# Side-chain changes in an antibody Fv against a putative pre-16S rRNA nuclease

The starting design was an antibody Fv modelled against a putative pre-16S rRNA nuclease from Candidatus Azambacteria. Its heavy chain (HC) and light chain (LC) are each numbered sequentially.

Target: MKYLGIDYGEKRIGIAVSDDNGMIAFPHATIENISSTLAEIKKICDAEKPVQIVIGMPMLIGEVSPFMRTIRMFGDALARFVQIPVVYENEIFTTKMATRDGAKKNTLDQSSAALILQSWIDRNRKKE

Starting design: VH: QVQLVQSGGGVVQPGRSLKLSCLASGYTFTSYHMNWVKQRPGRGLEWIGRIYFARGATHYNQDFKDRFTISRDKSKNTLYLQMNSLRPEDTAVYYCARQDTTYFDDWGQGTLVTVSS VL: DIQMTQSPSTLSASVGDRVTITCKASENIIDQVSWYQQKPGKAPKLLIYGADTLHTGVPSRFSGSGSGTDFTLTISSLQPDDFATYYCGQSYDLPSTFGQGTKVEVK

This is the structural model for those sequences.
């Protein structure tokens, strides 16, 4: 079963997709965060047919931030639009790992999406 | 409006089997995980497992994995819980619940199962 | 497995009281706590998700706060309809788990 990972940003959205067995996450695309964003993600979902979408959630100390609520609003809208379940993954460590690996700037968001998705896969695999 | 209508409960003897049903009306389950939750009399809530309704992928609480099976029939828009080798401690109300992202936003009315000699 | 620990287990209160219930997750779940109300003989009812977001139709006297591991449900002025048992829950990580419940009773 395939999974889809998302690194949500205000300007750009990184996308990752797993292999057919849901074991390894790969960078897939970076798209603009504009009015056609949900349609673009739907094209990827129609092609890859994931059974779960995983969206990175930045953690702030003490309180839910406006940005976290924006991500939840995006995720809720996406789930209804593509008819695929959405969950959120803590991304505290994943962005630093992508930057340290020297990823090209134009592919950084999809590399972050892959780290977010891989973190979720590793947790989810232990539960099966 | 989503309504989850449950059926299939009753009184059964230890060691027997029972299959619970949860029917959605006015809505399809296709984009949701559907869950089963157990509540023993006077006790808290215990998650049994879930199914991604569109593809049939399941996840179980290890305490139930050996005896309980979650399935669905897409054409009937119905969720099932097969309970085998029932024990007195399985006496409980069983709920089906729709999962939106990480929270259960709609619950069936509950089905009482009584396991008694 | 992520354990959810509620306190108190039982709370006696009067109409008009400010009621506070806490829930502690054994691991960081960001804001992915939900709160449920259950009355005797009824199914649980979602009150709050995402730590602080009220579900549709929930009165504004209910509020939630917290992130990470420590979460709070508050009823600002308890009403007669609010005497019930409350549960926190998480489905951030499998298995999904619930707190043991907090029964809010008439003083």
């Amino acid at each position: 079963m395939k999974y889809l990972g998302i690194d949500y940003g205000e300007k750009r959205i990184g996308i990752a997709v797993s292999d057919d067995n849901g074991m390894i996450a790969f960078p897939h695309a970076t798209i603009e965060n504009i009015s056609s964003t949900l349609a673009e993600i739907k094209k990827i979902c129609d092609a890859e047919k994931p059974v779960q979408i995983v969206i990175g959630m930045p953690m702030l100390i003490g309180e839910v931030s406006p940005f976290m609520r924006t991500i939840r609003m995006f995720g809720d809208a996406l789930a209804r639009f593509v008819q695929i379940p959405v969950v959120y993954e803590n991304e505290i460590f994943t962005t630093k790992m992508a930057t340290r690996d020297g990823a090209k700037k134009n592919t950084l968001d999809q590399s972050s999406a892959a780290l977010i998705l891989q973190s979720w896969i590793d947790r989810n695999r232990k539960k099966e | 409006q989503v309504q989850l209508v449950q059926s299939g409960g009753g009184v059964v003897q230890p060691g027997r089997s029972l299959k619970l049903s949860c029917l959605a009306s006015g809505y399809t389950f296709t984009s949701y995980h559907m869950n089963w939750v157990k509540q023993r009399p006077g006790r808290g809530l215990e998650w049994i497992g879930r199914i991604y309704f569109a593809r049939g992928a399941t996840h179980y609480n290890q305490d139930f994995k050996d005896r309980f099976t979650i399935s669905r029939d897409k054409s009937k828009n119905t969720l099932y819980l097969q309970m085998n080798s029932l024990r007195p401690e399985d006496t409980a109300v069983y709920y089906c619940a729709r999962q939106d992202t990480t929270y259960f936003d709609d619950w069936g009315q509950g089905t009482l199962v009584t396991v008694s000699s | 497995d992520i354990q959810m620990t509620q306190s108190p287990s039982t709370l006696s209160a009067s109409v008009g009281d400010r009621v506070t219930i806490t829930c502690k997750a054994s691991e960081n779940i960001i804001d992915q706590v939900s709160w449920y109300q259950q009355k005797p003989g009824k199914a649980p009812k979602l009150l709050i998700y995402g730590a602080d977001t009220l579900h549709t139709g929930v009165p504004s006297r209910f509020s939630g706060s917290g992130s990470g591991t420590d979460f709070t449900l508050t009823i600002s002025s308890l009403q007669p309809d609010d005497f019930a048992t409350y549960y926190c829950g998480q489905s951030y990580d499998l298995p999904s788990t619930f707190g043991q419940g907090t029964k809010v009773e008439v003083k």

The HC loops lay over target V51, Q83 and the stretch from P85 to Y88. The LC met target M57, M59, Y88 and N90, and set aspartates against target R69, R72, R123 and K127. Every structure and binding outcome here was computed, and none was measured.

## Round 1

The HC changes were R to Y at position 50 and T to V at position 102. Neither original residue touched the target steadily. The pair was predicted to be very harmful. No reliable pose emerged, and the contacts did not explain why.

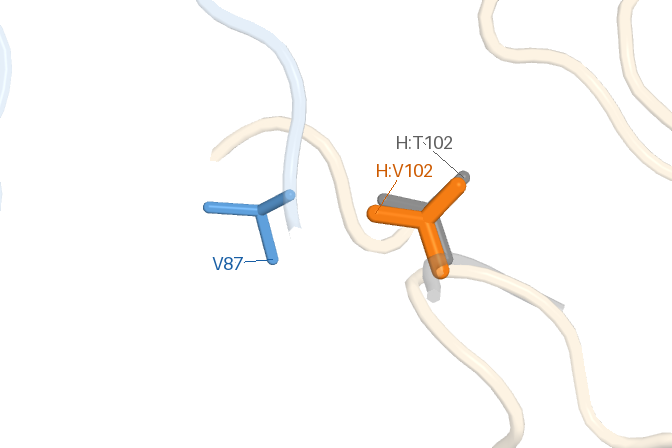
HC T to V at position 102, overlaid on the earlier pose near target V87, with the old side chain gray, the new one orange and target residues blue. Each close-up shows one of several predicted models, with close polar atoms joined by dashes; a bond that most other predictions lack is treated as absent in the text.

## Round 2

The HC took R to N at position 50 and H to N at position 59. R50 had no steady contact, while H59 packed against and hydrogen-bonded to target E128. The prediction was strongly harmful, and the pose became uncertain. Both rounds had removed HC R50, which might support the loops indirectly, but neither isolated it.

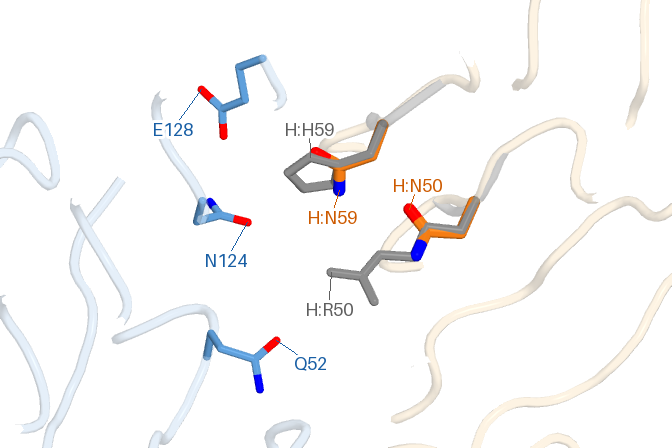
HC R to N at position 50 and H to N at position 59, overlaid on the earlier pose near target Q52, N124 and E128.

## Round 3

LC position 28 went from N to V. The asparagine had only grazed target M59 and N90. This change was predicted to be helpful and entered the current lead. Valine packed against M59, probably suiting that nonpolar side chain better than an amide did. LC S67 traded its hydrogen bond to target G62 for packing.

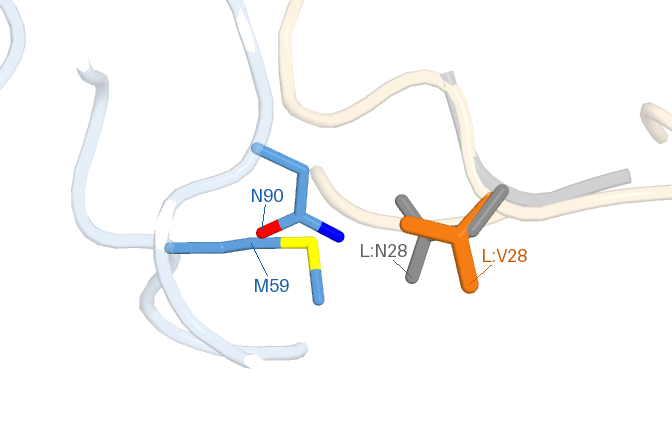
LC N to V at position 28, with target M59 and N90.

## Round 4

R to N at HC position 55 accompanied Q to E at LC position 32. The old residues rested on target V51 and Y88, respectively. Together the changes were predicted to be harmful. LC E32 formed a salt bridge with target R72, but HC N55 scarcely reached V51, HC T101 left target V86 and Y88, and LC G50 lost its backbone hydrogen bond to R72. The added charge pair apparently could not offset these losses.

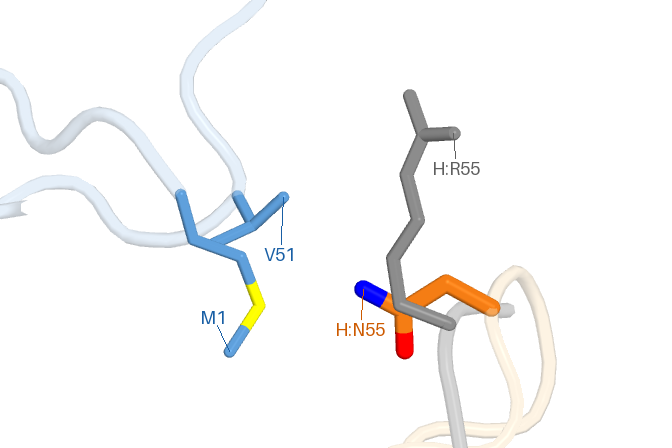
HC R to N at position 55, with target M1 and V51.

## Round 5

The LC changes were Y to Q at position 49 and Y to W at position 92. Y49 had brushed target R72 and D76. Y92 packed against target R123 and hydrogen-bonded to it and to the target N90 backbone. The predicted effect was harmful. Q49 remained peripheral, while W92 kept the packing but bonded to the target Y88 backbone instead, perhaps a poorer anchor.

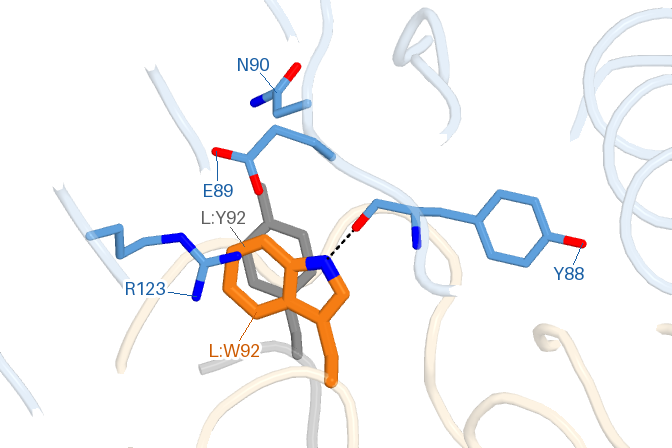
LC Y to W at position 92, with target Y88, N90 and R123.

## Round 6

This round combined S to V at HC position 31 with D to L at LC position 31. The serine hydrogen-bonded to target Q83, and the aspartate touched target M68 and formed a salt bridge with R72. The combination was predicted to be very harmful, leaving no dependable pose. Neither new side chain could supply the polar interaction it replaced.

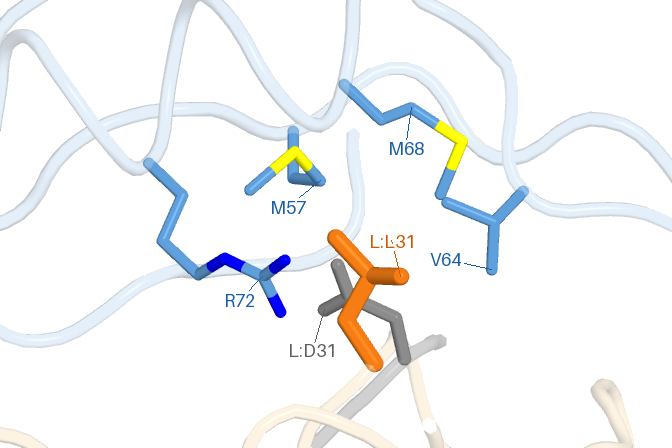
LC D to L at position 31, with target M68 and R72.

## Round 7

The LC received Q to E at position 32 and Y to F at position 92. Q32 lay against target Y88, and Y92 engaged target N90 and R123. A strongly harmful effect was predicted, without a trustworthy pose. Loss of the tyrosine hydroxyl was a possible cause, though the added charge could also have contributed.

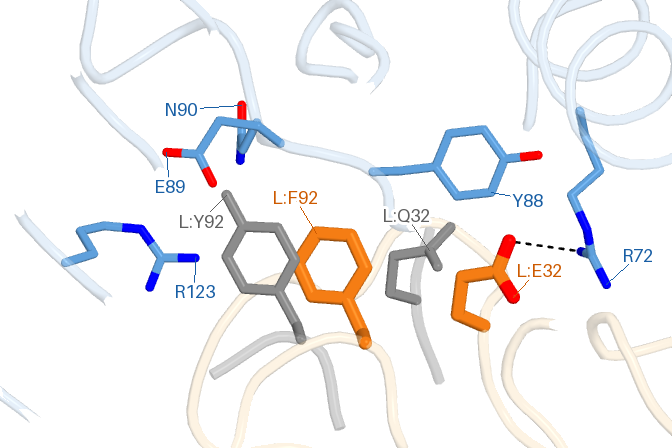
LC Q to E at position 32 and Y to F at position 92, with target R72, Y88, N90 and R123.

## Round 8

LC position 31, which contacted target M68 and R72, went from D to K. This single change was predicted to be very harmful. No convincing pose remained, plausibly because a positive charge now faced R72 in place of a salt bridge.

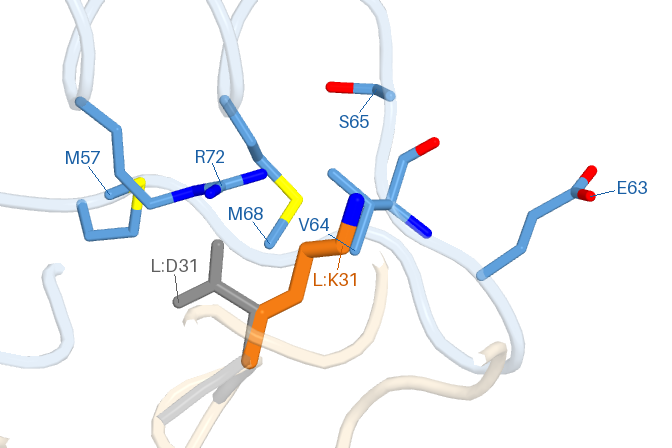
LC D to K at position 31, overlaid on the earlier pose near target M68 and R72.

## Round 9

The LC changes were V to F at position 28, which packed against target M59, and D to S at position 31, which paired with target R72. The prediction was again very harmful, and the pose was unresolved. Phenylalanine may have been too bulky, but leucine, lysine and serine at position 31 had now all accompanied a lost pose, suggesting that the negative charge mattered.

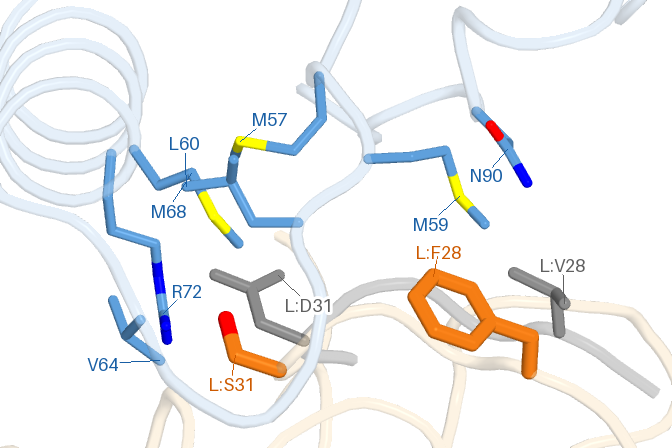
LC V to F at position 28 and D to S at position 31, with target M59, M68 and R72.

## Round 10

Y to D at LC position 92 replaced the residue spanning target N90 and R123. The change was predicted to be severely harmful and gave no reliable pose. Although its charge complemented R123, aspartate probably lacked the tyrosine's reach and packing surface.

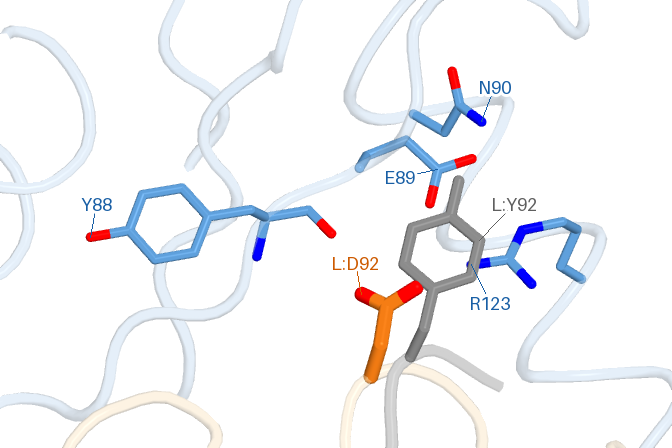
LC Y to D at position 92, with target N90 and R123.

## Round 11

D to S at HC position 100 came with D to G at LC position 52. HC D100 had no steady contact in the current lead, whereas LC D52 touched target V64 and formed salt bridges with R69 and R72. The pair was predicted to be harmful. Neither replacement held the target, and LC G50 and T53 lost their hydrogen bonds to R72, pointing to LC position 52 as the likelier cause.

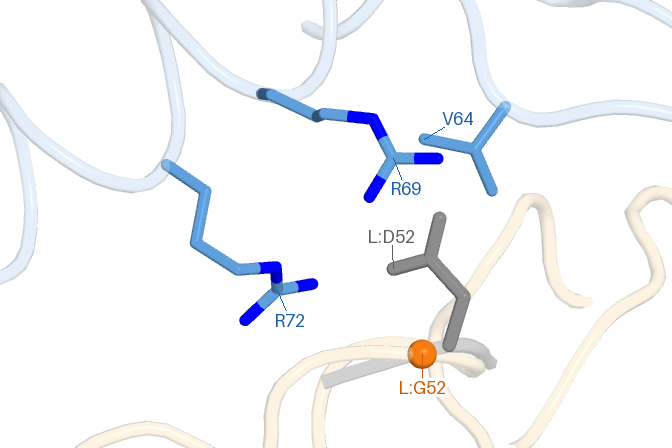
LC D to G at position 52, with target V64, R69 and R72.

## Round 12

The HC took T to S at position 30 and S to V at position 31. In the current lead, T30 had no steady contact and S31 hydrogen-bonded to target Q83. These changes were predicted to be helpful, and both were carried forward. HC S30 and T28 now bonded to Q83, while V31 packed against target Q83 and I84. The pair seemed to preserve polar bonding while adding nonpolar contact. Valine's acceptability here also cast suspicion on the LC change in round 6.

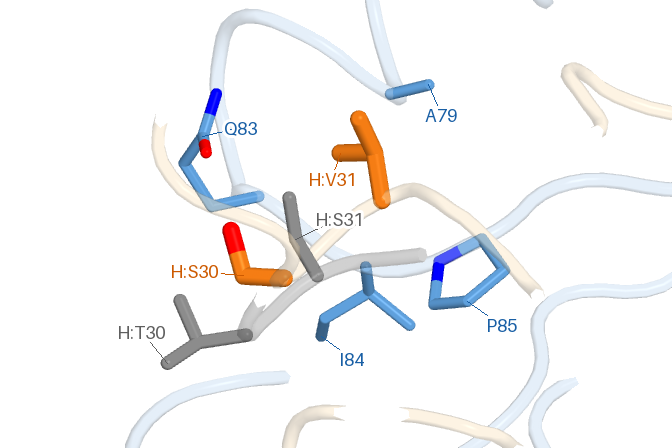
HC T to S at position 30 and S to V at position 31, with target Q83 and I84.

## Round 13

HC position 101 went from T to M. The threonine had lightly touched target V86, V87 and Y88. The predicted result was very harmful. Methionine packed against target G75, D76, V86 and Y88, while HC T28 lost its bond to target Q83. The larger side chain may have displaced the HC, but the contacts did not explain so large a penalty.

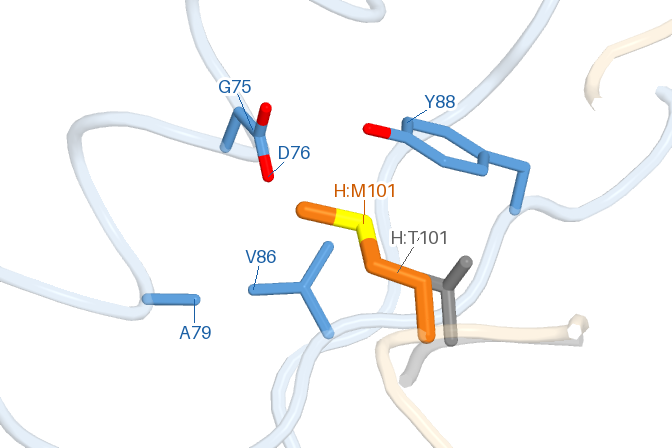
HC T to M at position 101, with target G75, D76, V86 and Y88.

## Round 14

A to W at HC position 57 was paired with Y to R at LC position 92. The alanine grazed target M1, and the tyrosine held target N90 and R123. The variant was predicted to be harmful. HC W57 packed against target M1 and V51, but LC R92 lost the tyrosine's hydrogen bonds and sat near R123, where like charges probably repelled.

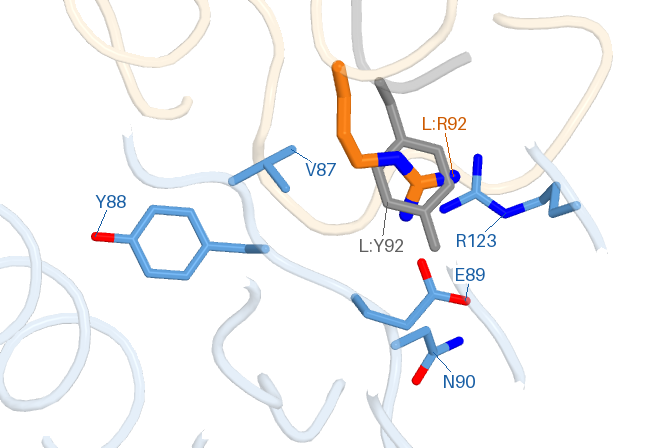
LC Y to R at position 92, with target N90 and R123.

## Round 15

H to N at HC position 33 replaced a ring lying against target P85. This was predicted to be harmful. Asparagine made only glancing contact with target Q52 and P85, suggesting that the proline was better served by a flat ring.

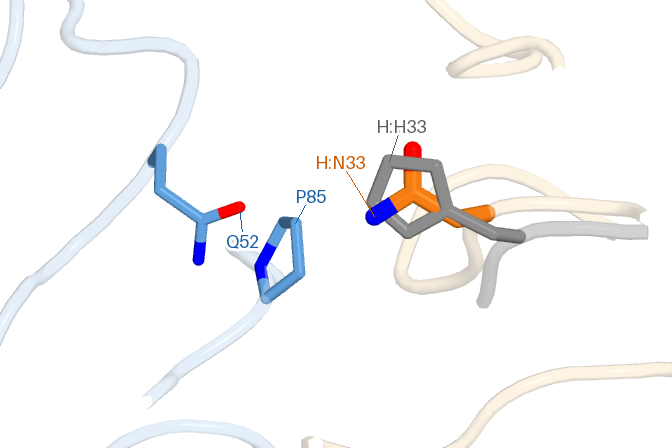
HC H to N at position 33, with target Q52 and P85.

## Round 16

Y to F at LC position 92, the partner of target N90 and R123, was now tested alone. A very harmful effect was predicted. Phenylalanine still packed against R123 but lost both hydrogen bonds. Since the residues differ only by a hydroxyl, that group probably anchored the loop at the N90 backbone.

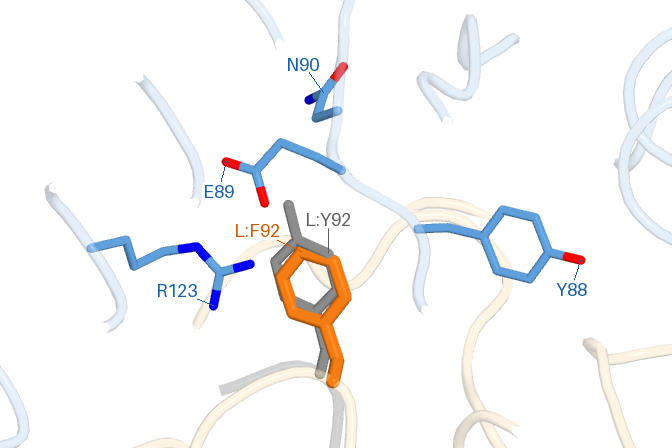
LC Y to F at position 92, with target N90 and R123.

## Round 17

The LC changes were G to L at position 50, whose backbone bonded to target R72, and Y to H at position 92, which bridged target N90 and R123. The pair was predicted to be very harmful. L50 kept its bond and added packing against R72. H92 bonded to the target Y88 backbone but lost N90 and R123, making it the likelier culprit.

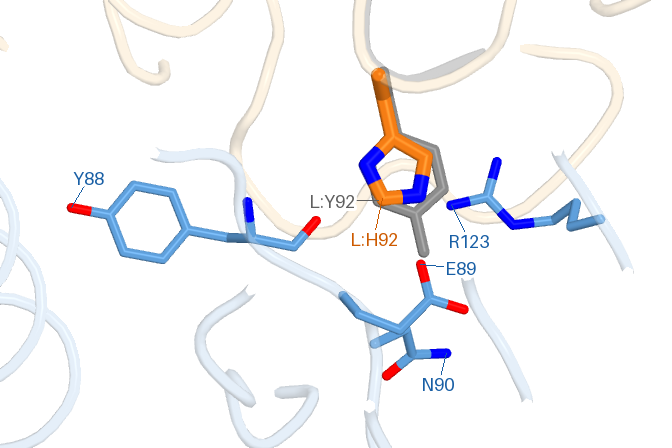
LC Y to H at position 92, with target Y88, N90 and R123.

## The best design and what the predictions favor

The round 12 design was best overall, carrying LC V28, HC S30 and HC V31. Its modelled interface was confident, and it was predicted to bind far better than the start.

Final design: VH: QVQLVQSGGGVVQPGRSLKLSCLASGYTFSVYHMNWVKQRPGRGLEWIGRIYFARGATHYNQDFKDRFTISRDKSKNTLYLQMNSLRPEDTAVYYCARQDTTYFDDWGQGTLVTVSS VL: DIQMTQSPSTLSASVGDRVTITCKASEVIIDQVSWYQQKPGKAPKLLIYGADTLHTGVPSRFSGSGSGTDFTLTISSLQPDDFATYYCGQSYDLPSTFGQGTKVEVK

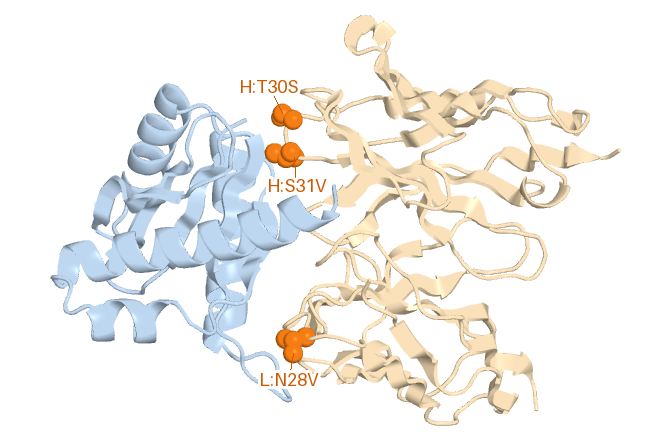
The final complex, with the target pale blue, the binder pale orange and side chains that differ from the start as orange spheres.

The predictions favored aspartates at LC positions 31 and 52, facing the basic patch of target R69 and R72. They favored tyrosine at LC position 92, where a ring could pack against target R123 while a hydroxyl reached the N90 backbone. No replacement matched it. LC D93 paired with target R123 and K127, though it was never varied.

Modest nonpolar additions suited the edges: valine at LC position 28 against target M59, and valine at HC position 31 against target I84, with HC S30 bonding to Q83. Histidine at HC position 33 was preferred against target P85.

The predictions argued against positive charge facing the target's arginines, removal of the LC aspartates or the Y92 hydroxyl, and methionine at HC position 101. Less certainly, they favored keeping HC R50 and R55. Extra contacts did not rescue variants that gave up established ones.